A tyrosine lies at the heart of this site, on a target helix that also carries leucine and a run of charged and polar side chains. The target is a hemerythrin-like domain-containing protein from Reichenbachiella, possibly a single domain of it, and the binder was a 69-residue minibinder with two helices. Every structure and outcome described here was computed, and nothing about binding was measured.

Target sequence: MRSQQSIESLINENFVYAKVLDFFGVEFYESRHKTLTQVCQENNIKVETLVSVLENKASDQAIDFLALKKFPVRLLIEYLKHSHQVFIKESLPFLLKLSSKLETPVSTELQRDLKVILPMFVEDFIHHIYEEEDRFFAYVLELDNFVNQRKYSSNVLSRHESFSIQEFALHHSDSDDEMAGIRGITNSYDIDAVKEVQLRVLMQELKAFDDKLAQHARIENDILFPKALELEKASKALFQSKVAMN

Starting binder: DRRDRIKEFLEIAISDLSFLKKLLKMFLEFIDNNDDDDDYYKFIIFQMKEVLPSIMEEIDIIEFLIYNN

Folding the sequences together gives this model.
Amino acid sequence: MRSQQSIESLINENFVYAKVLDFFGVEFYESRHKTLTQVCQENNIKVETLVSVLENKASDQAIDFLALKKFPVRLLIEYLKHSHQVFIKESLPFLLKLSSKLETPVSTELQRDLKVILPMFVEDFIHHIYEEEDRFFAYVLELDNFVNQRKYSSNVLSRHESFSIQEFALHHSDSDDEMAGIRGITNSYDIDAVKEVQLRVLMQELKAFDDKLAQHARIENDILFPKALELEKASKALFQSKVAMN
Amino acid sequence: DRRDRIKEFLEIAISDLSFLKKLLKMFLEFIDNNDDDDDYYKFIIFQMKEVLPSIMEEIDIIEFLIYNN
């Protein structure tokens, strides 16, 4: 049945088809009236391969946040860094591509706003990710090495004096809802009145990204920051103990 | 453009492989320490089972992009 549906019909039932078709280099809007079979034949795509990719991208399992609290910060940081790479290399580029393709003859105010706002958001978000990794994650790993592996580093002393996890967390919390502006202008990604398939896909991809970012932020705020504060406290106490012995 | 798409998927695959390598190293450390935390190894195995199919997809897409001029 799916192989006989139009691309537009398939995308309206499951927006993930748009991303999968993009992986294969198919412009879904230009092919929207063709059947999946036609598109696959024209592009030498095996339908079973496309369906396999789709099924993998649709597979989700809930993360057990209680179990995450028990894990060492090295595992948490590697998981979060990989999530960052997925955002940077897959999610954000696709969102930008979708926004640039909003070239309908009659543009809505929403379409015009998204074309301006999304590139600005993406640039700011990527900058935020790298600052977090280079400053916060790096510091936490230095603390973990000092406290749990007894690997002394002069960088730990310098970081104690120049970096505060509590101040970083407060600054992070002040800008913690990076999607608030986009959520506002899209009316929480509402597609009920949206008929154009490109905008429908963009709105649903934005919602999926917002959901993934919320999960990512929850791990950072509820699990990683508390663990980092404990490590910082333990590190300062251990360092003062070593200084007091002399 | 097509060359750029191949590079994009190669970089994604390298990132996923790097993560998989780190997961394997952490799993090896878990075994070497004789830890019995079922949640820890279940999470690592779960992440490996998510990443491996993604790597295979990336390779399949790269193969498609190379052979479909």
């Amino acid at each position: 049945m799916r192989s006989q549906q139009s691309i537009e019909s398939l995308i309206n039932e499951n927006f993930v088809y748009a991303k999968v078709l993009d992986f294969f280099g198919v412009e879904f809007y230009e092919s929207r009236h063709k059947t999946l079979t036609q598109v696959c034949q024209e592009n030498n795509i095996k339908v079973e391969t496309l369906v396999s990719v789709l099924e993998n991208k649709a597979s989700d399992q809930a993360i057990d946040f209680l179990a995450l609290k028990k894990f060492p910060v090295r595992l948490l940081i590697e998981y979060l860094k990989h999530s960052h790479q997925v955002f940077i290399k897959e999610s954000l580029p696709f969102l930008l591509k979708l926004s640039s393709k909003l070239e309908t003859p009659v543009s809505t105010e929403l379409q015009r706003d998204l074309k301006v706002i999304l590139p600005m958001f993406v640039e700011d978000f990527i900058h935020h990710i790298y600052e977090e990794e280079d400053r916060f994650f790096a510091y936490v790993l230095e603390l973990d090495n000092f406290v749990n592996q007894r690997k002394y580093s002069s960088n730990v002393l310098s970081r104690h004096e120049s970096f505060s996890i509590q101040e970083f967390a407060l600054h992070h919390s002040d800008s913690d809802d990076e999607m608030a502006g986009i959520r506002g202008i899209t009316n929480s990604y509402d597609i009920d009145a949206v008929k154009e398939v490109q905008l429908r896909v963009l709105m649903q991809e934005l919602k999926a990204f917002d959901d993934k970012l919320a999960q990512h932020a929850r791990i950072e705020n509820d699990i990683l920051f508390p663990k980092a504060l404990e490590l910082e406290k333990a590190s300062k106490a251990l360092f003062q103990s070593k200084v007091a012995m002399n | 453009d097509r060359r750029d798409r191949i590079k994009e998927f190669l970089e994604i695959a390298i990132s996923d492989l790097s993560f998989l390598k780190k997961l394997l190293k952490m799993f090896l450390e878990f075994i070497d320490n004789n830890d019995d935390d079922d949640d820890y190894y279940k999470f690592i195995i779960f992440q490996m089972k998510e990443v491996l199919p993604s790597i295979m997809e990336e390779i399949d897409i790269i193969e498609f992009l190379i052979y479909n001029n």

In the starting model, binder Phe19 on the first helix and Phe43 and Gln47 on the second all met that tyrosine, target Tyr79. Each step made substitutions in the baseline, the best design up to that point. Substitutions always refer to the binder.

## Step 1: Glu8 and Phe19

Predicted binding improved greatly after Glu8Tyr/Phe19Tyr. Binder Glu8 had made no lasting contact, whereas Tyr8 lay against target Lys89 and hydrogen-bonded to its backbone. Binder Tyr19 kept the phenylalanine's place against target Glu78, Tyr79 and His82. Tyrosine offers both a broad ring and a polar tip, which plausibly suited these partly polar surfaces, though neither substitution can take sole credit. Both entered the baseline.

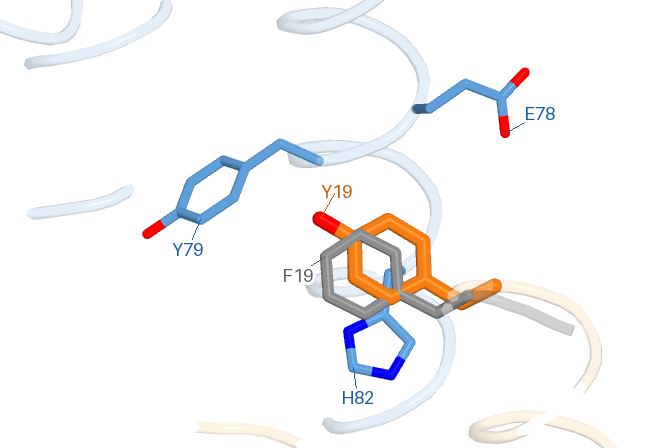
Phe19Tyr beside target Glu78, Tyr79 and His82, with the old side chain gray, the new one orange and target residues blue. Here and below, any dashes link polar atoms that lie close in one sampled model; only those that persist from model to model count as bonds in the text.

## Step 2: Ile61 and Phe64

Carrying Ile61Val/Phe64Tyr, the modelled complex appeared far less stable than the baseline. Binder Val61 still touched target Phe23. Tyr64 retained contact with target Phe24 and Ile45 and added a hydrogen bond to the backbone of target Asn43. Valine is one carbon shorter than isoleucine and may have fitted more loosely, but the contacts did not explain so large a drop. The baseline stayed.

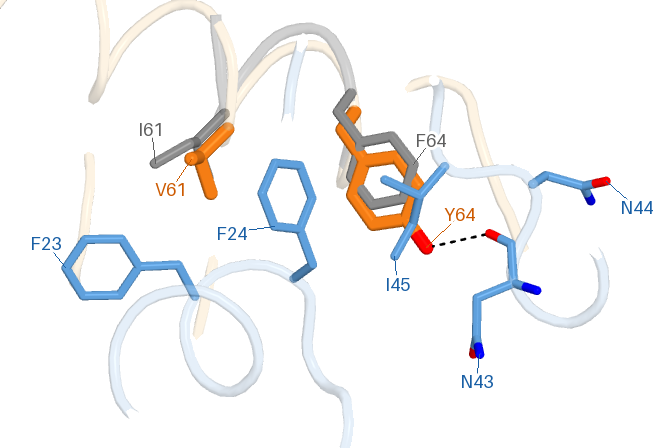
Ile61Val/Phe64Tyr near target Phe23, Phe24, Asn43 and Ile45.

## Step 3: Ser15 and Met26

With Ser15Asn/Met26Glu, computed binding went down. Binder position 15 only grazed the target either way. Binder Met26 had rested against target Arg74 and Leu75, while Glu26 formed a salt bridge with the arginine and stayed beside the leucine. A charge next to leucine may have cost more than the salt bridge returned, especially as binder Phe43 also lost contact with that leucine. The pair was dropped.

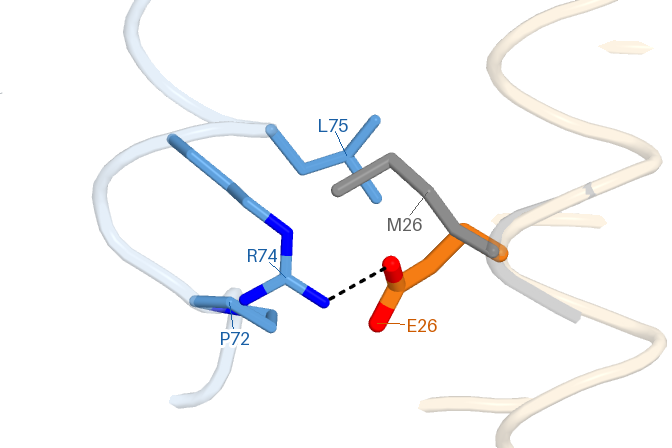
Met26Glu near target Arg74 and Leu75, with the old binder laid onto the new pose.

## Step 4: Glu11 and Glu57

The Glu11Ser/Glu57Ser variant had higher predicted affinity than the baseline. Binder Glu11 had only brushed target Lys89, but Ser11 hydrogen-bonded to it through both side chain and backbone. Binder Ser57 gave up a salt bridge with target Lys57 while keeping the contact with target Val53 and the hydrogen bond to Asn56. Small polar side chains may have let the helices settle more comfortably. Both serines were carried forward.

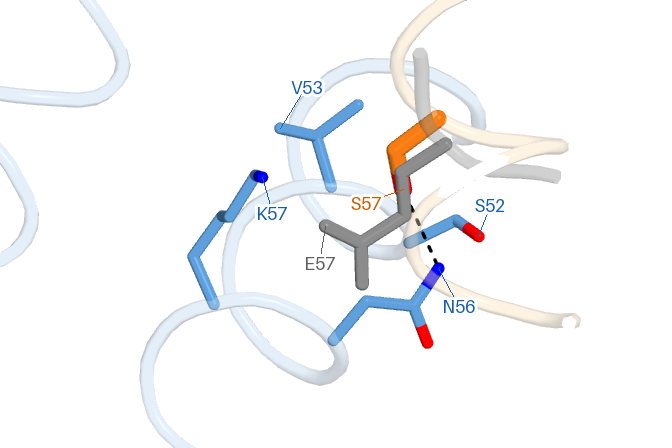
Glu57Ser beside target Val53, Asn56 and Lys57.

## Step 5: Arg5 and Ser57

Predicted binding deteriorated sharply after Arg5Phe/Ser57Tyr. Binder Arg5 had hydrogen-bonded to the backbone of target Asp22 and Phe23, which a phenylalanine side chain cannot do. Tyrosine also brought much more bulk to the serine's spot by target Val53 and Asn56. The variant could not be placed reliably on the target, so either explanation remained a guess, and the baseline stood.

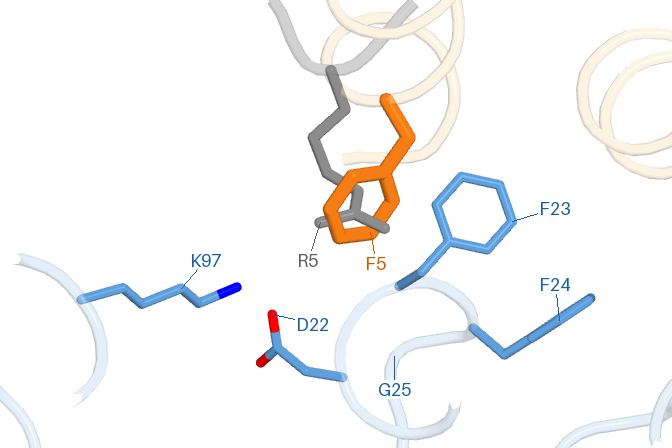
Arg5Phe near target Asp22, Phe23 and Phe24.

## Step 6: Arg5 and Asp60

With Arg5Gly/Asp60Glu, the complex was predicted to be much less stable. Glycine removed the side chain that reached the backbone of target Asp22 and Phe23, and it also tends to weaken helices. Glutamate lengthened a binder residue that had rested against target Thr49. No trustworthy binding arrangement emerged to show which mattered, and neither was kept.

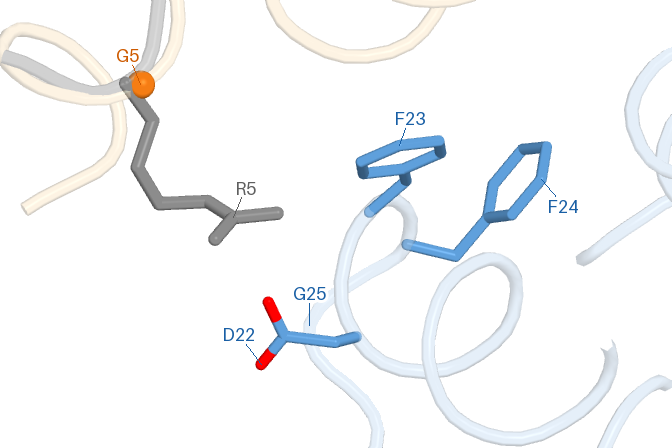
Arg5Gly near target Asp22 and Phe23, with the variant laid onto the earlier design's pose.

## Step 7: Asp39 and Phe64

After Asp39Tyr/Phe64Tyr, computed binding stayed put. Binder Tyr39 preserved the aspartate's contacts with target Ala67 and Phe71 but lost its salt bridge to Lys70. Binder Tyr64 again added a hydrogen bond to the backbone of target Asn43. Its tolerance here cast suspicion on Ile61Val in step 2, although the baseline and the accompanying substitution differed. The baseline was unchanged.

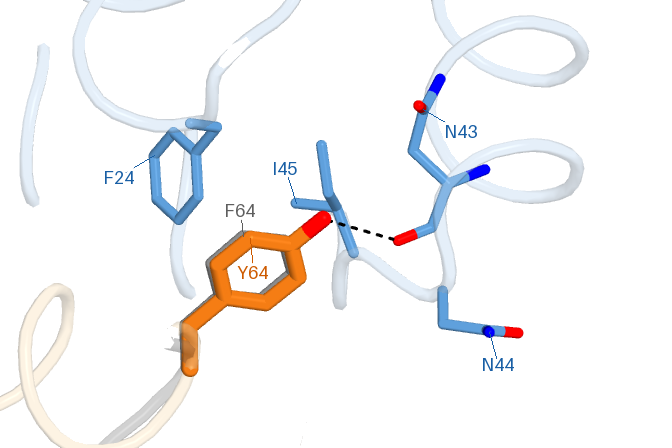
Phe64Tyr beside target Phe24, Asn43 and Ile45.

## Step 8: Phe9 and Pro53

The Phe9Ala/Pro53Gln variant matched the baseline in predicted affinity. Binder Ala9 lost the ring's contact with target Phe23, but binder Tyr8 now reached that residue and may have compensated. Binder Pro53 had lain against target Asn56 and made a backbone hydrogen bond to it, whereas Gln53 hardly reached it. These losses appeared tolerable, but the pair was not adopted.

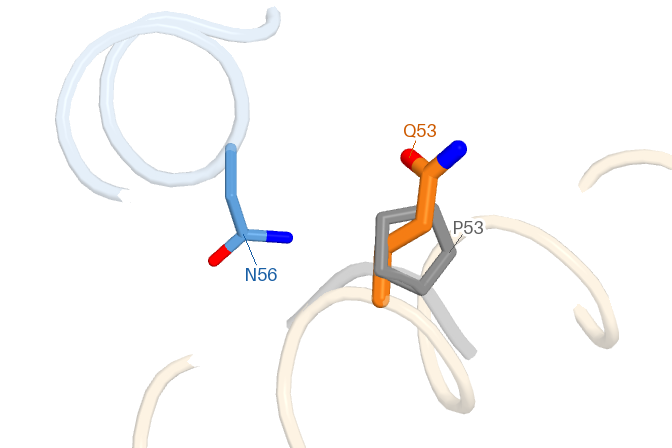
Pro53Gln next to target Asn56.

## Step 9: Tyr40 and Ser57

Modelled binding remained comparable after Tyr40Glu/Ser57Ala. Binder Tyr40 had covered target Phe71, Pro72 and Leu75. Glu40 kept only Phe71, while binder Phe30 picked up the proline. Binder Ala57 lay against target Val53 and Lys57 without the serine's hydrogen bond to Asn56, suggesting that this bond was dispensable. The baseline was retained.

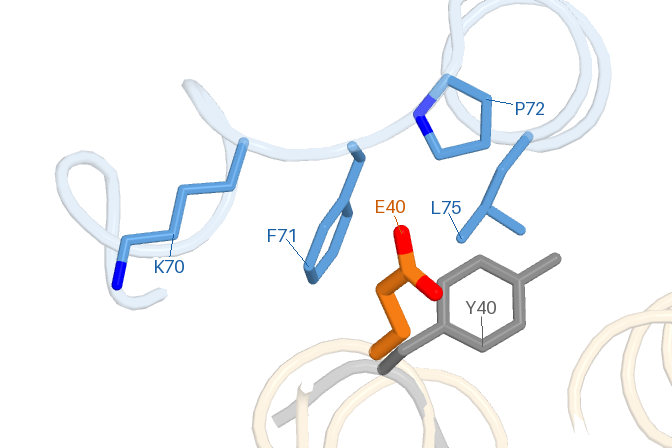
Tyr40Glu near target Phe71, Pro72 and Leu75.

## Step 10: Glu50

Carrying Glu50Lys, the modelled complex appeared as stable as the baseline. Binder Glu50 had only skimmed target Ser59 and Gln61, and Lys50 made no persistent contact. Reversing the charge probably mattered little because the position lay at the fringe of the interface. The glutamate stayed.

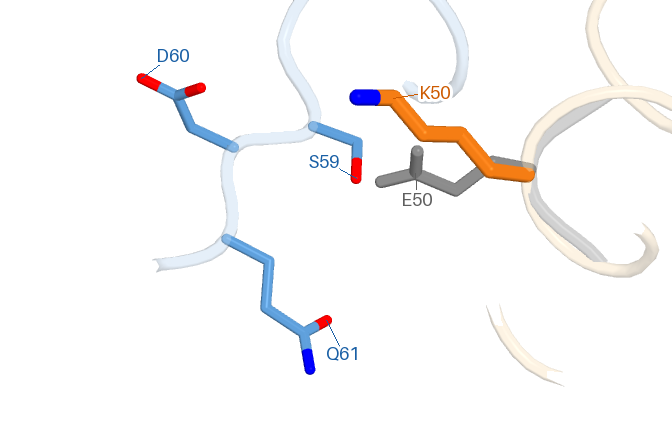
Glu50Lys near target Ser59 and Gln61.

## Step 11: Arg5 and Glu50

With Arg5Ile/Glu50Arg, computed binding fell steeply, and the model found no convincing way to seat the binder. Isoleucine could not replace the arginine's hydrogen bonds to the backbone of target Asp22 and Phe23. Since binder position 50 had just tolerated a positive charge, losing Arg5 was the likelier cause, in line with steps 5 and 6. The variant was discarded.

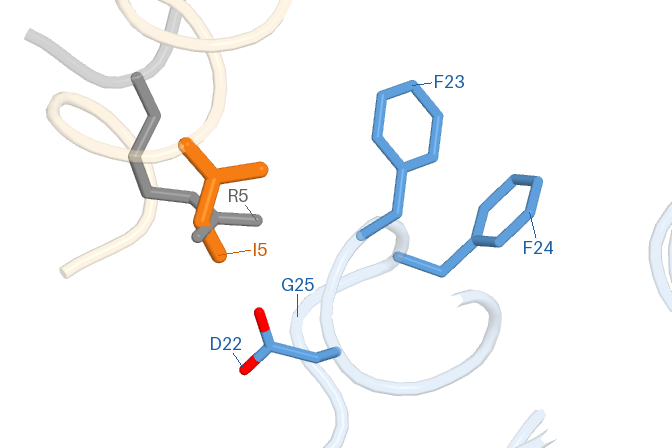
Arg5Ile near target Asp22, Phe23 and Phe24.

## Step 12: Ile44

The Ile44Met variant exceeded the baseline in predicted affinity. Binder Ile44 had touched target Leu75, yet Met44 made no lasting target contact. Elsewhere, binder Asp37 gained a salt bridge with target Lys70. Methionine is unbranched and sits well in helices, so it may have helped indirectly, but its own contacts did not explain the gain. It joined the baseline.

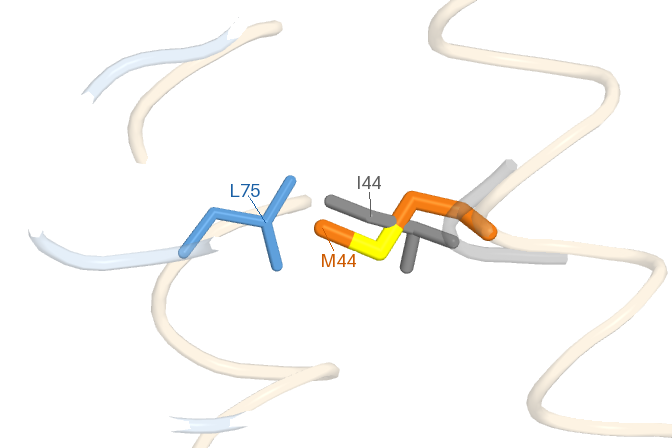
Ile44Met near target Leu75.

## Step 13: Phe9 and Lys21

Predicted binding weakened after Phe9Ser/Lys21Glu. Binder Ser9 scarcely reached target Phe23, where the ring had made contact, and binder Arg5 lost its hydrogen bond to that residue's backbone. Binder position 21 had no regular partner either way. Alanine at position 9 had been tolerated with the same losses, so serine's polarity, the lack of a stand-in from binder Tyr8, or Glu21 may have made the difference. Neither substitution was kept.

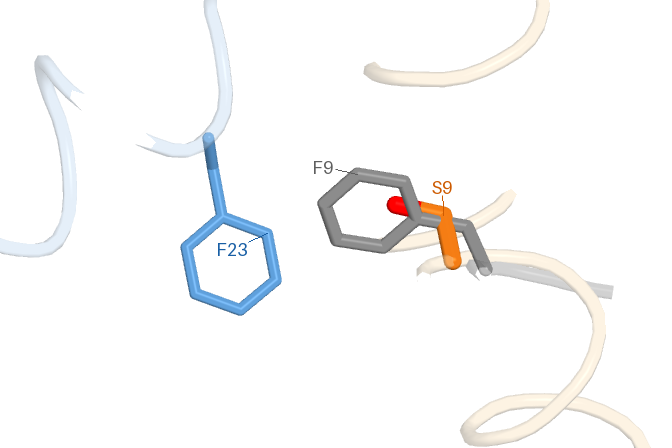
Phe9Ser beside target Phe23.

## Step 14: Ile14 and Asp16

With Ile14Glu/Asp16Tyr, the complex was expected to be far less stable. Binder Asp16 had hydrogen-bonded to target His82, despite lying near the similarly charged target Glu90, and tyrosine may have been too large there. Binder Ile14 had no regular target contact, but a charge in its place might have disturbed the binder's own fold. The predicted placement was too uncertain to tell, and the baseline held.

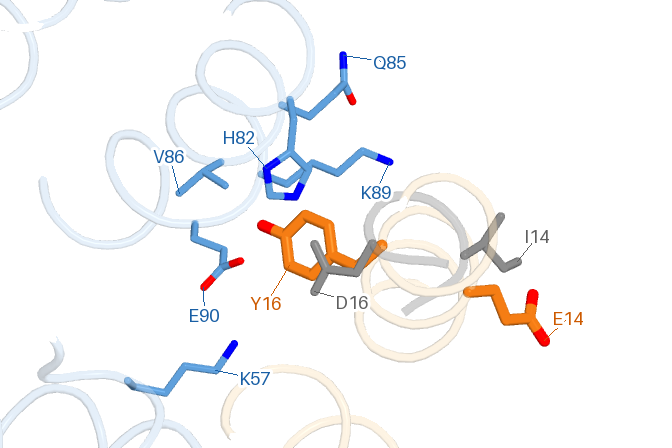
Ile14Glu/Asp16Tyr near target His82, Lys89 and Glu90, with the variant laid onto the earlier design's pose.

## Step 15: Ser57 and Asn68

After Ser57Lys/Asn68His, computed binding declined. Binder Lys57 kept contact with target Val53, reached Phe23 and formed a salt bridge with Glu90, but lost the hydrogen bond to Asn56. Binder His68 only brushed target Asn44, to which the asparagine had hydrogen-bonded. The salt bridge from binder Asp37 to target Lys70 also vanished. The new contacts apparently did not offset the losses, and the pair was set aside.

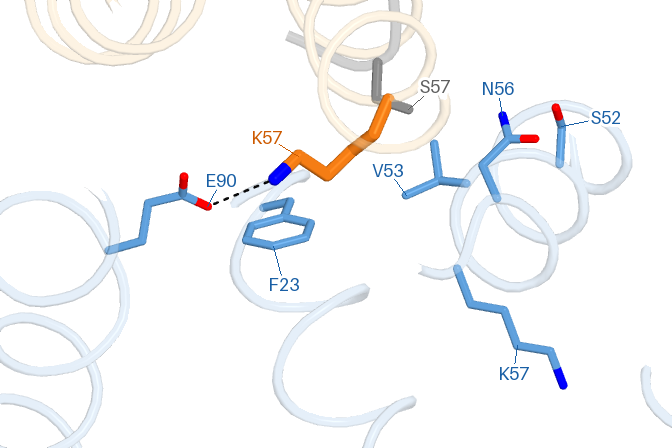
Ser57Lys among target Phe23, Val53, Asn56 and Glu90.

## Step 16: Tyr40

The Tyr40Met variant had lower predicted affinity than the baseline. Binder Tyr40 had lain against target Phe71, whereas Met40 met Leu75 instead. Salt bridges from binder Glu29 to target Arg74 and from binder Asp37 to target Lys70 disappeared. Glutamate had been tolerated here in step 9, so a shift in the surrounding contacts seemed a better explanation than the missing ring alone. The tyrosine stayed.

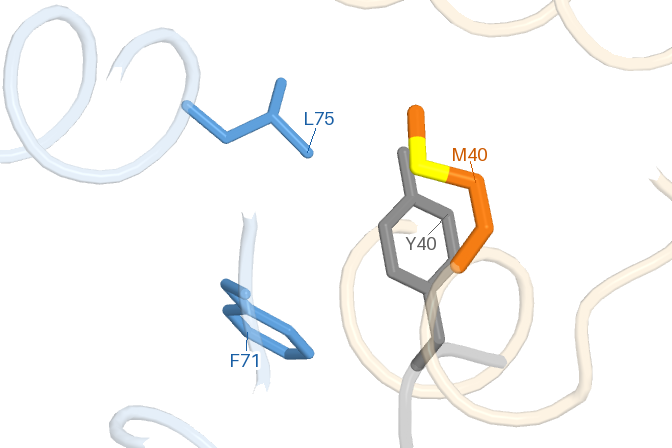
Tyr40Met near target Phe71 and Leu75.

## Step 17: Tyr19

Predicted binding deteriorated greatly after Tyr19Asn. Binder Tyr19 had spanned target Glu78, Tyr79 and His82, but the shorter asparagine reached only the histidine. As a lone substitution, this strongly suggested that the position needed a broad side chain, which both phenylalanine and tyrosine had supplied. The baseline kept Tyr19.

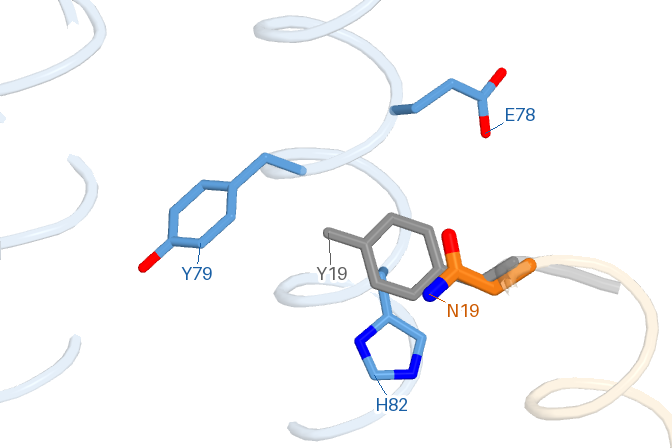
Tyr19Asn beside target Glu78, Tyr79 and His82.

## What this target wants

The best design carried Glu8Tyr/Glu11Ser/Phe19Tyr/Ile44Met/Glu57Ser. Its predicted binding was far better than the starting binder's, and its interface was modelled with confidence.

Final binder: DRRDRIKYFLSIAISDLSYLKKLLKMFLEFIDNNDDDDDYYKFMIFQMKEVLPSIMSEIDIIEFLIYNN

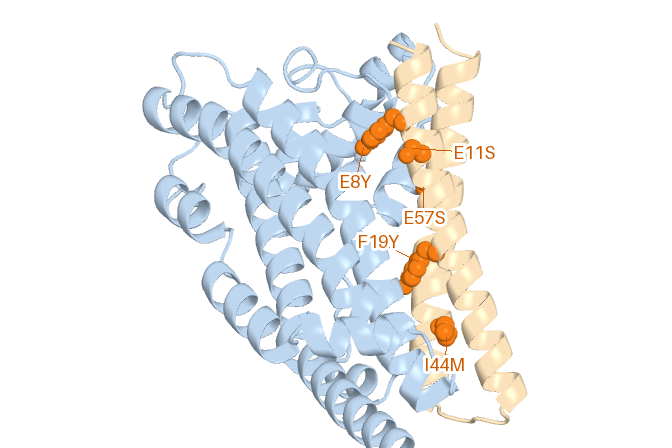
The whole final complex, with the target pale blue, the binder pale orange and side chains that differ from the start shown as orange spheres.

On the binder's first helix, the predictions favored an aromatic ring at position 19, across target Glu78, Tyr79 and His82. They also favored Arg5 reaching the target backbone at Phe23, although it was never replaced alone. Binder Tyr8 and Ser11, each introduced in a pair, offered packing and hydrogen bonds around target Lys89. Binder Met26 beside target Leu75 and Asp16 beside target His82 looked worth keeping, also on paired evidence.

On the second helix, the models favored Tyr40 over methionine by target Phe71, methionine over isoleucine at position 44, and a small residue at position 57 by target Val53. Binder Ile61 and an aromatic residue at position 64 covered target Phe23, Phe24 and Ile45. Binder Phe43 filled the patch formed by target Leu68, Phe71, Leu75 and Tyr79 but was never varied, while position 50 accepted either charge.

The predictions argued against shrinking binder position 19 and, less directly, against removing Arg5, trimming Ile61 or adding bulk at positions 16 and 57. They also cautioned against giving up a well-fitted side chain merely to gain a salt bridge, since the variants that added one at binder position 26 or 57 were both predicted to bind less well.